# Antibody variants against a histidine-centred site on TFB5

A histidine on a helix marks this site on the general transcription and DNA repair factor IIH subunit TFB5, from Mortierellaceae. The binder is an antibody Fv. All structures and binding effects here are computed, not measured.

Target sequence: MVKAVKGVVIKCDTSVKEIILGLNQHGNFILEDLDETHVFVDASCVEQLRVDIDQILNENTYNVEEANK

Starting design: VH: QVQLQQSGPRLVRPSQTLSLTCAISGDSLSNPKASWSWIRQSPSRGLEWLGRTLYLPRFRNDYAVSVKSRITVNPDTSRNQFTLQLNSVTPEDTALYYCARTGGPGSFRGLYFDYWGQGTLVTVSS VL: QSALTQPASVSGSPGQSITISCTGTSSNVGFKDNVSWYQQHPDKAPKVLLYEVSKRPSGVSSRFSGSKSGNTASLTISGLQAEDQADYHCSSLTSSRTWVFGGGTKLTVL

Folding the sequences together gives this model.
């Protein structure tokens, strides 16, 4: 019996892909890791994932500016 | 072998902050493949996950919606321990509180509670 | 009100098999294979019996097995023993990176 799962393919650069893979260790939301720039994730996780990614990216930008001073 | 040792006061007055500490031995709070949770148990609610801290690539928190406005989980790497702070408590926060690690073997090492602290019964009363 | 539904109690005789159900939704039990089961004896912390639906940690008897169909997970205890008398809790990771628990099942061995 085949079960359908709703998912979304995320196209991203490799740095965002690394963030997604790290989050997945704690959330198990990836349905299939497609390639270096594409990942298929559970549709219900997309909005929380966007929030998490934006938060991490903003923190990394702030941290880089602090370190460069 | 991982051990989790809890400490903190057992009686808290209403409207105050409940604070508990969980000291870790046999693992690091900064282990990126683990996460560190607070879970409570009461007769009326059973087991209830409250929140966690995890290192990715610095400490982040996930909280249960029911307590998100009142909870903080604080890591302390120098002492290898993490604390629960739950603000504005009421008698409904009376429960047996556990700290726990998510980790162990499996496809995703942070996804079940493999070690638990001894439990701390906290009573919220005047 | 727990997020996952378990029977409040079950009973069995030594040597029998019993099954405890855990019903949730597509956002928890039906979300990937992140169901775990915990045994809790009186005055003790819970102890993990199964993870990822059916996998046993080292040191857990093969008498404990698990399965899932749709939004319902099941724990089966075969060859029931007096020591199995305890509370049993199911738990699931949710699609929002939180955990939910069932209300627990008291197993009585007659």
């Amino acid at each position: 019996m085949v079960k359908a799962v709703k998912g979304v393919v995320i196209k991203c650069d490799t740095s965002v892909k690394e963030i997604i893979l790290g989050l997945n260790q704690h959330g198990n939301f990836i349905l299939e890791d497609l390639d270096e720039t594409h990942v298929f994730v559970d549709a219900s996780c997309v909005e929380q994932l966007r929030v998490d990614i934006d938060q991490i990216l903003n923190e990394n930008t702030y941290n880089v500016e602090e370190a460069n001073k | 072998q991982v051990q989790l040792q809890q400490s903190g006061p057992r009686l808290v007055r209403p409207s105050q902050t409940l604070s508990l500490t969980c000291a870790i031995s046999g693992d690091s709070l900064s282990n990126p493949k683990a996460s560190w949770s607070w879970i409570r148990q009461s007769p009326s609610r059973g087991l209830e996950w409250l929140g966690r801290t995890l290192y990715l690539p610095r400490f982040r928190n996930d909280y249960a919606v029911s307590v998100k406005s009142r909870i903080t989980v604080n890591p302390d790497t120098s002492r290898n321990q993490f604390t629960l702070q739950l603000n504005s408590v009421t008698p409904e926060d009376t429960a047996l509180y556990y700290c726990a690690r998510t980790g162990g073997p499996g496809s995703f090492r942070g996804l079940y509670f493999d070690y638990w602290g001894q439990g701390t019964l906290v009573t919220v009363s005047s | 009100q727990s997020a996952l539904t378990q029977p409040a109690s079950v009973s069995g005789s030594p040597g029998q098999s019993i099954t405890i159900s855990c019903t949730g939704t597509s956002s928890n039990v039906g979300f990937k294979d992140n169901v775990s089961w915990y045994q809790q004896h009186p005055d003790k912390a819970p102890k993990v019996l199964l993870y990822e639906v059916s996998k046993r940690p080292s040191g857990v008897s093969s008498r404990f097995s698990g399965s899932k169909s749709g939004n319902t997970a099941s724990l089966t205890i075969s060859g029931l023993q007096a020591e199995d008398q305890a509370d049993y809790h199911c738990s699931s990771l949710t699609s929002s990176r939180t955990w939910v628990f069932g209300g627990g099942t008291k197993l009585t061995v007659l």

Numbering runs sequentially along each chain. Target His26 meets heavy-chain Pro32, Arg52, Leu54 and Leu111, while light-chain Lys32 and Asn34 hydrogen-bond to the adjoining target loop at Asn28. Each variant is made from, and compared with, the incumbent, the best design so far.

## Heavy-chain R60N + F108Q + light-chain R97S

This variant's engagement with the target likely fades sharply. In the incumbent, heavy-chain Arg60 forms a salt bridge with target Glu59, light-chain Arg97 forms another with target Asp52, and heavy-chain Phe108 has no stable contact. The variant cannot be placed reliably, plausibly because those charge pairs are gone.

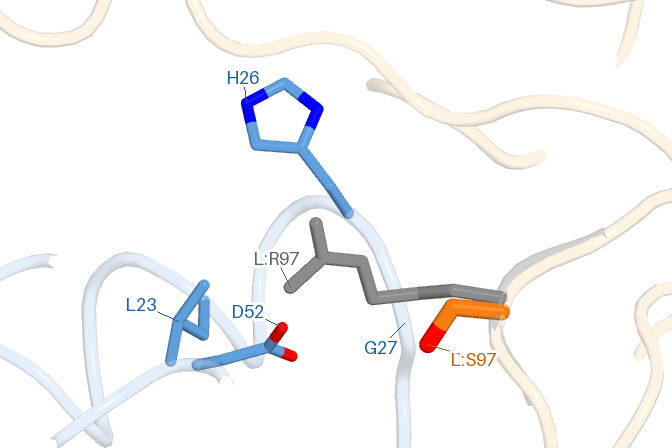
Light-chain R97S, overlaid on the incumbent's pose near target Gly27 and Asp52, with the old side chain gray, the new one orange and target residues blue. In every panel, a dashed line is a polar contact in that particular model; the text counts only contacts that most of the models share.

## Heavy-chain A34N + R58Y

The predicted effect of A34N + R58Y is to weaken binding greatly. Heavy-chain Ala34 only grazes target His26, whereas heavy-chain Arg58 pairs with target Glu59. No dependable pose emerges, and either the lost charge or crowding beside the histidine could be responsible.

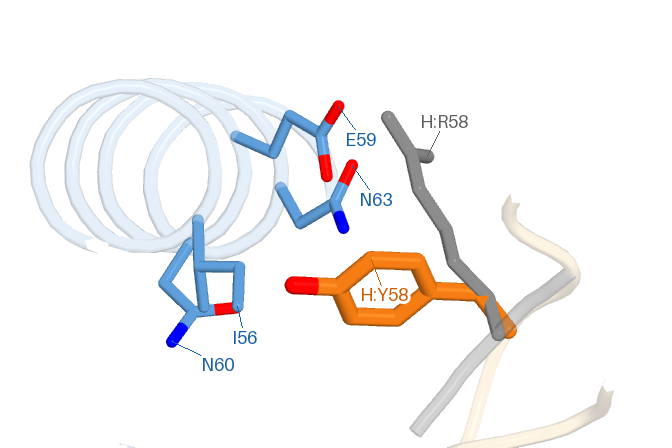
Heavy-chain R58Y, overlaid on the incumbent's pose near target Ile56 and Glu59.

## Heavy-chain L56I + R58K

Introduced into the binder, L56I + R58K improves predicted affinity. Heavy-chain Ile56 keeps the leucine's packing against target Gly22 and Leu23 and adds Ile19 and His26. Heavy-chain Lys58 gives up the salt bridge and merely brushes target Glu59. Isoleucine's branching may fit the helix better, though neither change is tested alone. Both carry forward.

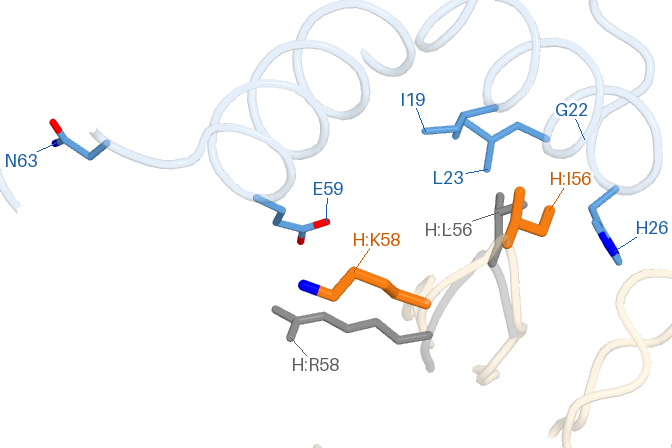
Heavy-chain L56I + R58K with target Ile19, Gly22, Leu23, His26 and Glu59.

## Heavy-chain G110N + light-chain K32T

Engagement likely falls steeply with this pair. Light-chain Lys32 hydrogen-bonds to target Asn28 and the backbone of Asn28 and Ile30, which threonine is probably too short to reach. Heavy-chain Gly110 skims target Gln25 and His26, where a side chain might not fit. The variant's placement is uncertain.

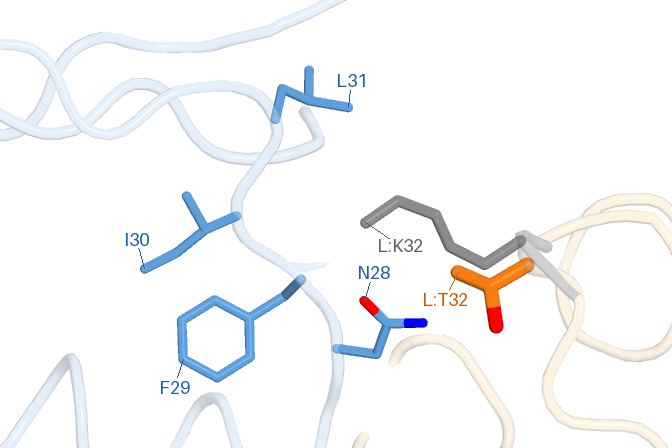
Light-chain K32T, overlaid on the incumbent's pose beside target Asn28 through Leu31.

## Heavy-chain L54K + light-chain L93Y + R97L

What these changes do to modelled binding is weaken it severely. Heavy-chain Leu54 rests on target His26, light-chain Leu93 lies against target Gly27, and light-chain Arg97 pairs with target Asp52. Without a trustworthy new pose, a buried charge, an oversized ring and a lost salt bridge all remain possible causes.

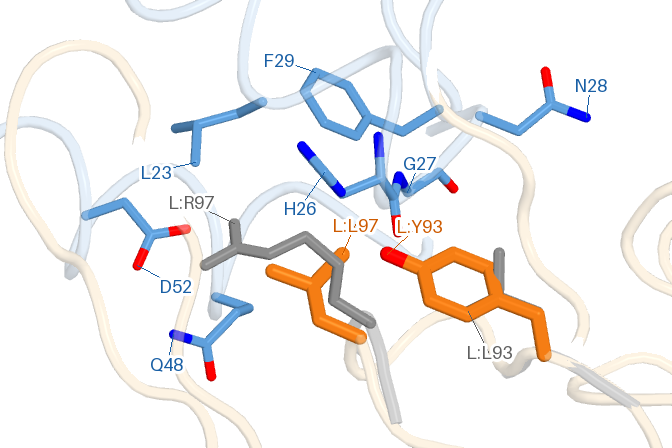
Light-chain L93Y + R97L, overlaid on the incumbent's pose near target His26, Gly27 and Asp52.

## Heavy-chain R109N + L111N + light-chain K32I

Together, these changes give a predicted affinity that is badly compromised. Heavy-chain Arg109 hardly reaches target Gln25, but heavy-chain Leu111 packs against target His26. Isoleucine also lacks the amine that light-chain Lys32 offers the target loop. Both packing and hydrogen bonding may suffer, though no clear pose shows it.

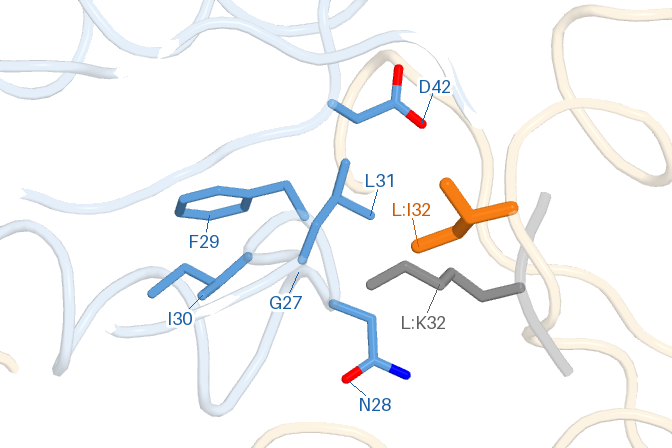
Light-chain K32I with target Asn28, Ile30 and Leu31.

## Heavy-chain L54F + F108G + light-chain T98R

This variant's engagement likely intensifies. Heavy-chain Phe54 spans target Leu23 and His26, where leucine meets only the histidine. Light-chain Arg98 just reaches target Gln48, while threonine has no lasting partner. Heavy-chain Gly108 gives up the phenylalanine's packing in this incumbent against target Asn24, Gln25 and Asn28, which therefore seems dispensable. The credit cannot be divided, and all three changes carry forward.

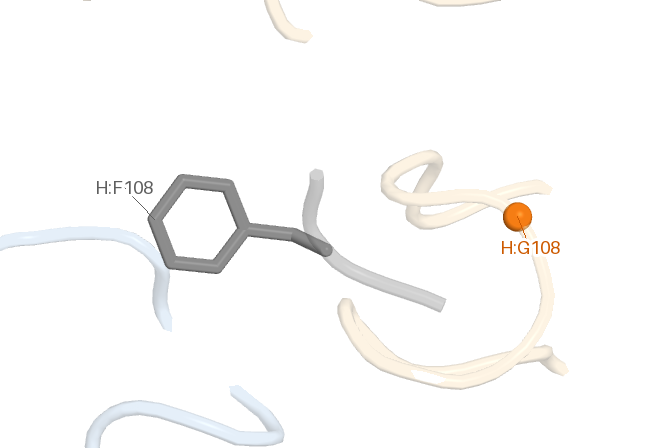
Heavy-chain F108G, with the old binder overlaid on the new pose and no target residue close enough to draw.

## Heavy-chain Y55F + light-chain F31Y

The expected effect of this pair is to weaken binding. Light-chain Tyr31 keeps target Asp42 but loses the phenylalanine's packing against Phe29 and Cys45, suggesting that a hydroxyl suits this partly nonpolar patch poorly. Heavy-chain Phe55 also loses the tyrosine's faint contact with target His26, so either change may contribute.

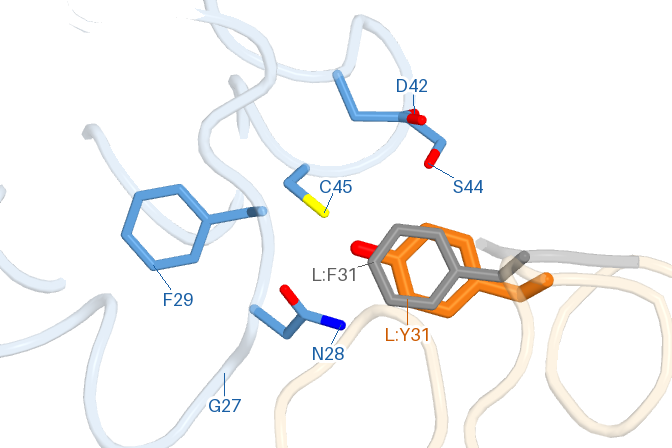
Light-chain F31Y with target Phe29, Asp42 and Cys45.

## Heavy-chain A34S + light-chain N34F + R98Y

Introduced together, these changes leave computed affinity much lower. Light-chain Phe34 still touches target Asn28 but cannot make asparagine's hydrogen bond, and light-chain Lys32 loses part of its hold on the loop. Light-chain Tyr98 drops the slight contact with target Gln48, while heavy-chain Ser34 grazes target His26 as alanine does. Disruption at the loop is the likeliest explanation.

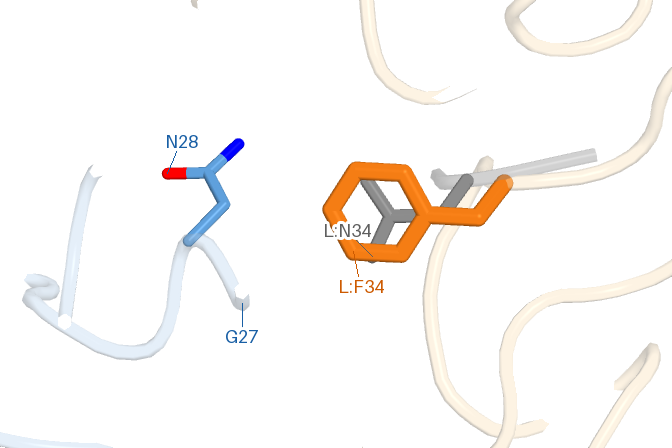
Light-chain N34F with target Gly27 and Asn28.

## Heavy-chain R52N + R60Y

The R52N + R60Y variant's engagement likely fades greatly. Heavy-chain Asn52 loses arginine's packing against target His26 and its hydrogen bond to that residue's backbone. Heavy-chain Tyr60 still meets target Ile56 but forms no salt bridge with Glu59. Light-chain Lys32 loosens too. Arginine's reach and charge both appear useful here.

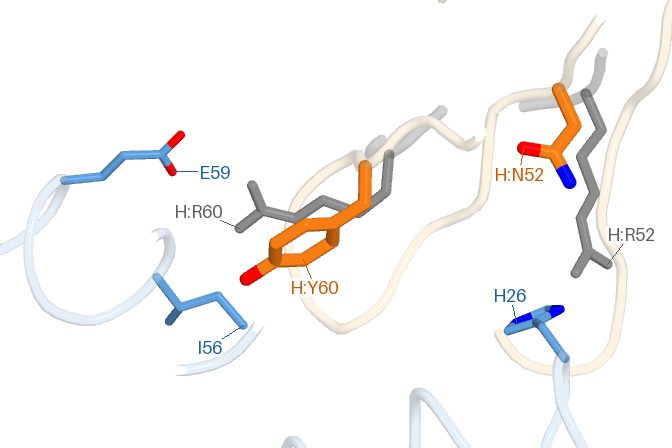
Heavy-chain R52N + R60Y with target His26, Ile56 and Glu59.

## Heavy-chain F54L + light-chain N34T

What this pair does to predicted binding is weaken it drastically. Heavy-chain Phe54 covers target Leu23 and His26, and light-chain Asn34 hydrogen-bonds to target Asn28. The variant finds no convincing pose. Since earlier incumbents accommodate heavy-chain Leu54, suspicion falls mainly on the missing asparagine amide.

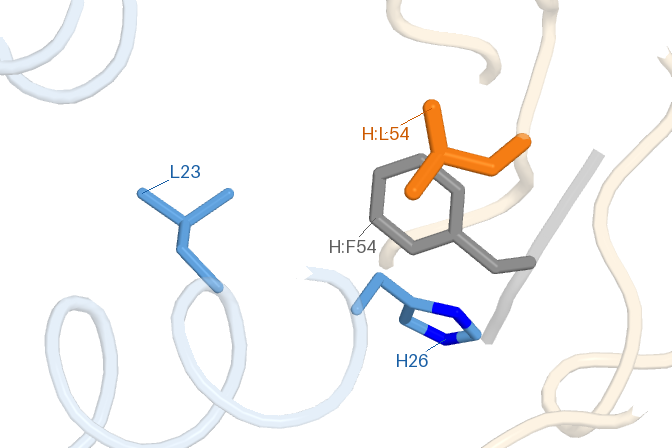
Heavy-chain F54L with target Leu23 and His26.

## Heavy-chain S35F

On its own, S35F gives an expected affinity that is severely compromised. Heavy-chain Ser35 sits at the edge of contact with target His26, and the variant has no reliable placement. A phenyl ring probably cannot fit among the residues already surrounding the histidine.

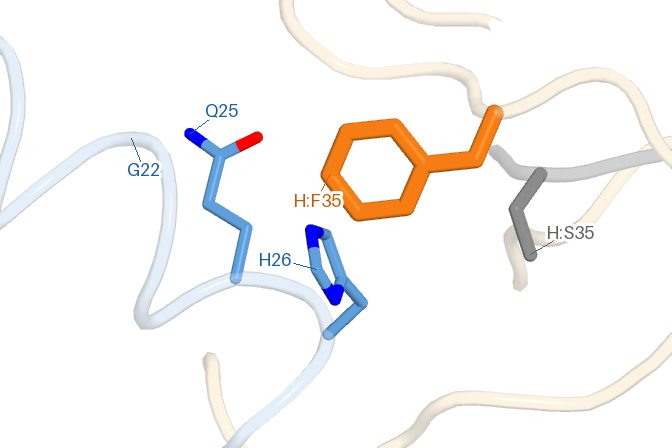
Heavy-chain S35F with target Gly22, Gln25 and His26.

## Light-chain K32P + N34S

Engagement likely fades with K32P + N34S. Light-chain Pro32 replaces lysine's network on the loop with a hydrogen bond from its own backbone to target Asn28. Light-chain Ser34 falls out of contact with that residue, and light-chain Phe31 shifts onto it from target Phe29. This rearrangement seems to compensate only partly.

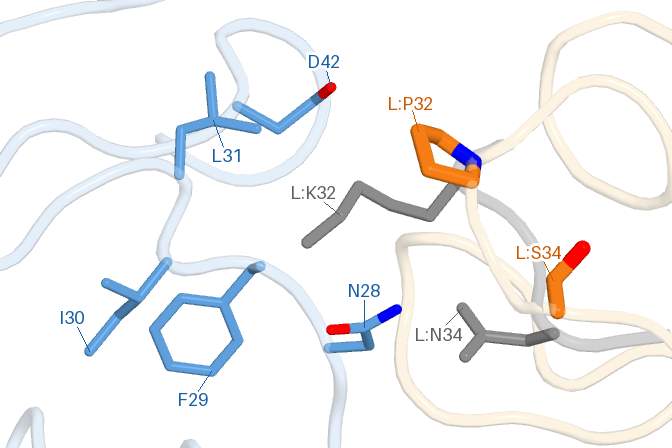
Light-chain K32P + N34S beside target Asn28 through Leu31.

## Heavy-chain R60E + light-chain K32W + R97M

These changes are predicted to weaken binding greatly. They remove the positive groups that engage target Glu59, the Asn28 loop and Asp52, and heavy-chain Glu60 would face a like charge. Poor electrostatic matching is a reasonable inference, although the new pose is too uncertain to confirm it.

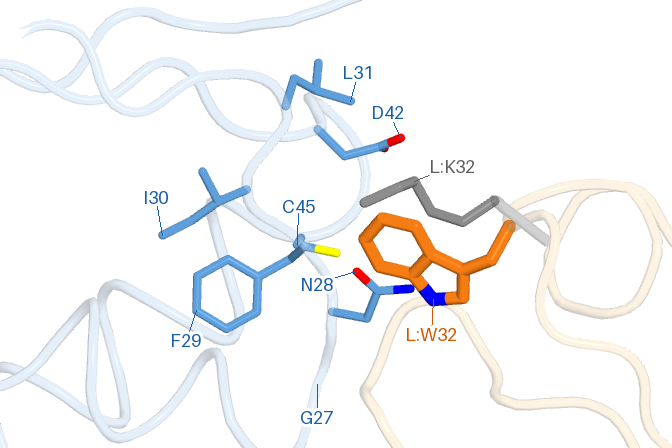
Light-chain K32W, overlaid on the incumbent's pose near target Asn28, Ile30 and Leu31.

## Heavy-chain F54L + P105G

Introduced into the binder, F54L + P105G roughly conserves modelled affinity. Heavy-chain Leu54 keeps target His26 but loses Leu23, and heavy-chain Gly105 gives up proline's contact with target Gln25. Added packing by heavy-chain Ile56 and Lys58 may offset these and other losses. The incumbent stays.

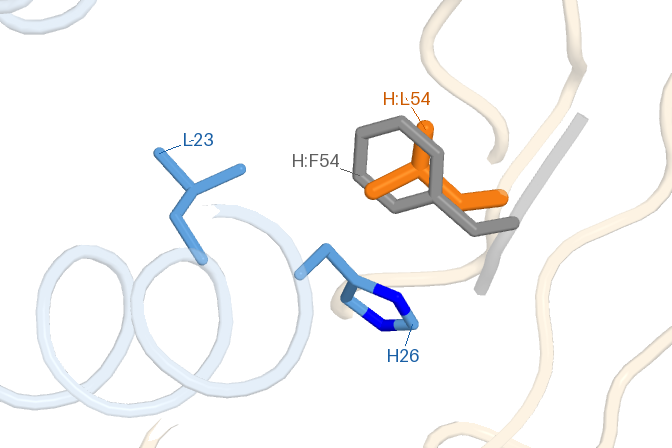
Heavy-chain F54L beside target Leu23 and His26.

## Heavy-chain F54I + light-chain K32L

This variant's engagement likely drops a long way. Light-chain Leu32 packs against target Phe29 and Leu31 but makes none of lysine's hydrogen bonds. Heavy-chain Ile54 keeps target His26 and loses Leu23, a loss the preceding variant tolerates. That points to the lysine, whose polar contacts nonpolar packing apparently cannot replace.

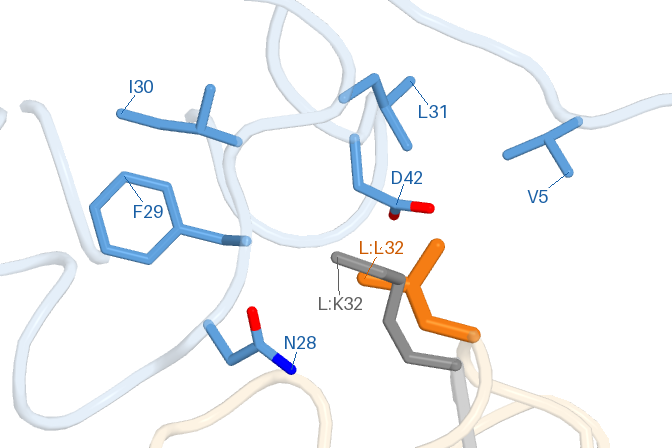
Light-chain K32L with target Asn28, Phe29, Ile30 and Leu31.

## Light-chain L93T + S95K + S96N

What these changes do to computed binding is weaken it sharply. Light-chain Thr93 loses leucine's packing against target Gly27, light-chain Asn96 loses serine's glancing contact with target Gln48, and light-chain Lys95 stays marginal at target Ser44 and Cys45. Light-chain Phe31 and Lys32 also shed contacts. The smaller threonine may leave a gap over the glycine.

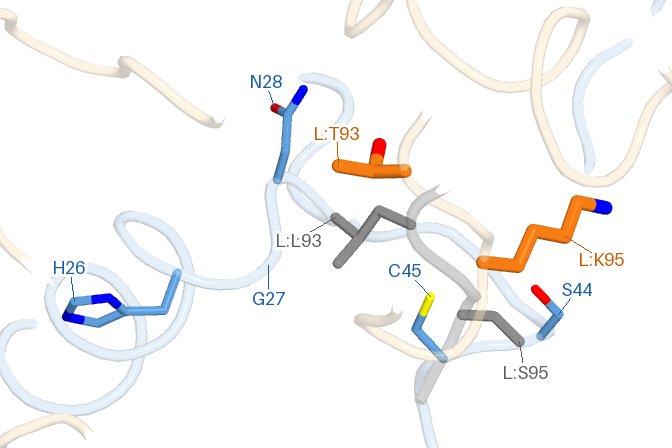
Light-chain L93T + S95K with target Gly27, Ser44 and Cys45.

## Heavy-chain P57D

Introduced alone, P57D improves predicted affinity. Heavy-chain Asp57 packs against target Ile19, where proline has no consistent contact. Meanwhile, heavy-chain Arg60 leaves target Ile56, light-chain Phe31 leaves target Phe29, and light-chain Lys32 loses its bond to the target Asn28 side chain. These contacts do not readily explain the gain, though removing proline may let the binder's loop settle differently. The change carries forward.

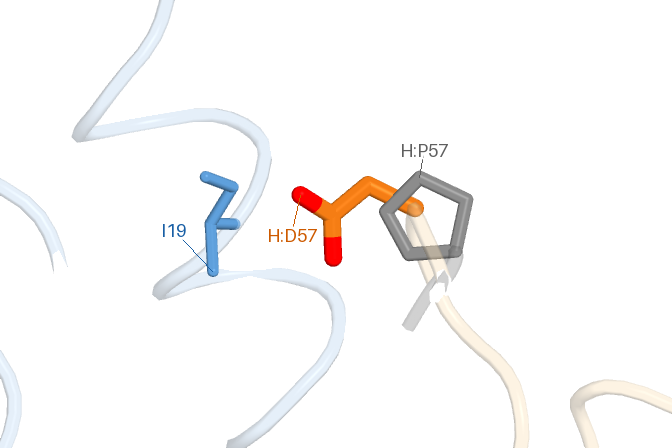
Heavy-chain P57D with target Ile19.

## The resulting design

The best design overall carries heavy-chain L54F + L56I + P57D + R58K + F108G and light-chain T98R. It is predicted to bind far better than the start, with a confidently modelled interface.

Final design: VH: QVQLQQSGPRLVRPSQTLSLTCAISGDSLSNPKASWSWIRQSPSRGLEWLGRTFYIDKFRNDYAVSVKSRITVNPDTSRNQFTLQLNSVTPEDTALYYCARTGGPGSGRGLYFDYWGQGTLVTVSS VL: QSALTQPASVSGSPGQSITISCTGTSSNVGFKDNVSWYQQHPDKAPKVLLYEVSKRPSGVSSRFSGSKSGNTASLTISGLQAEDQADYHCSSLTSSRRWVFGGGTKLTVL

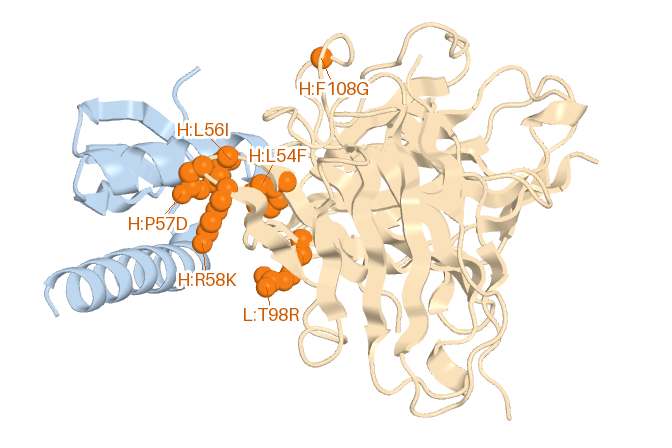
The final complex, with the target pale blue, the binder pale orange and side chains that differ from the start as orange spheres.

## What this target wants from a binder

The predictions favor close packing around target His26 and along its helix. Heavy-chain Pro32 and Arg52 hydrogen-bond to that residue, while heavy-chain Phe54, Ile56 and Leu111 supply nonpolar surface. Leucine also appears workable at heavy-chain position 54, aspartate is preferred to proline at 57, and 108 needs no large side chain.

At the target's Asn28 loop, they favor the hydrogen-bond donors light-chain Lys32 and Asn34. Every variant replacing either fares worse, although always alongside other changes. The lysine's bond to the Asn28 backbone persists in the final design, whereas its bond to the side chain seems optional. Nearby, light-chain Phe31 lies against target Asp42 and Cys45, and light-chain Leu93 covers target Gly27.

Opposite target Glu59 and Asp52, they favor long, positive side chains: heavy-chain Lys58 and Arg60 for the former, and light-chain Arg97 for the latter. Light-chain Arg98 adds a hydrogen bond to target Gln48. The predictions argue against removing those charge pairs, trading the loop's hydrogen bonds for nonpolar packing, or placing a bulky ring at heavy-chain position 35.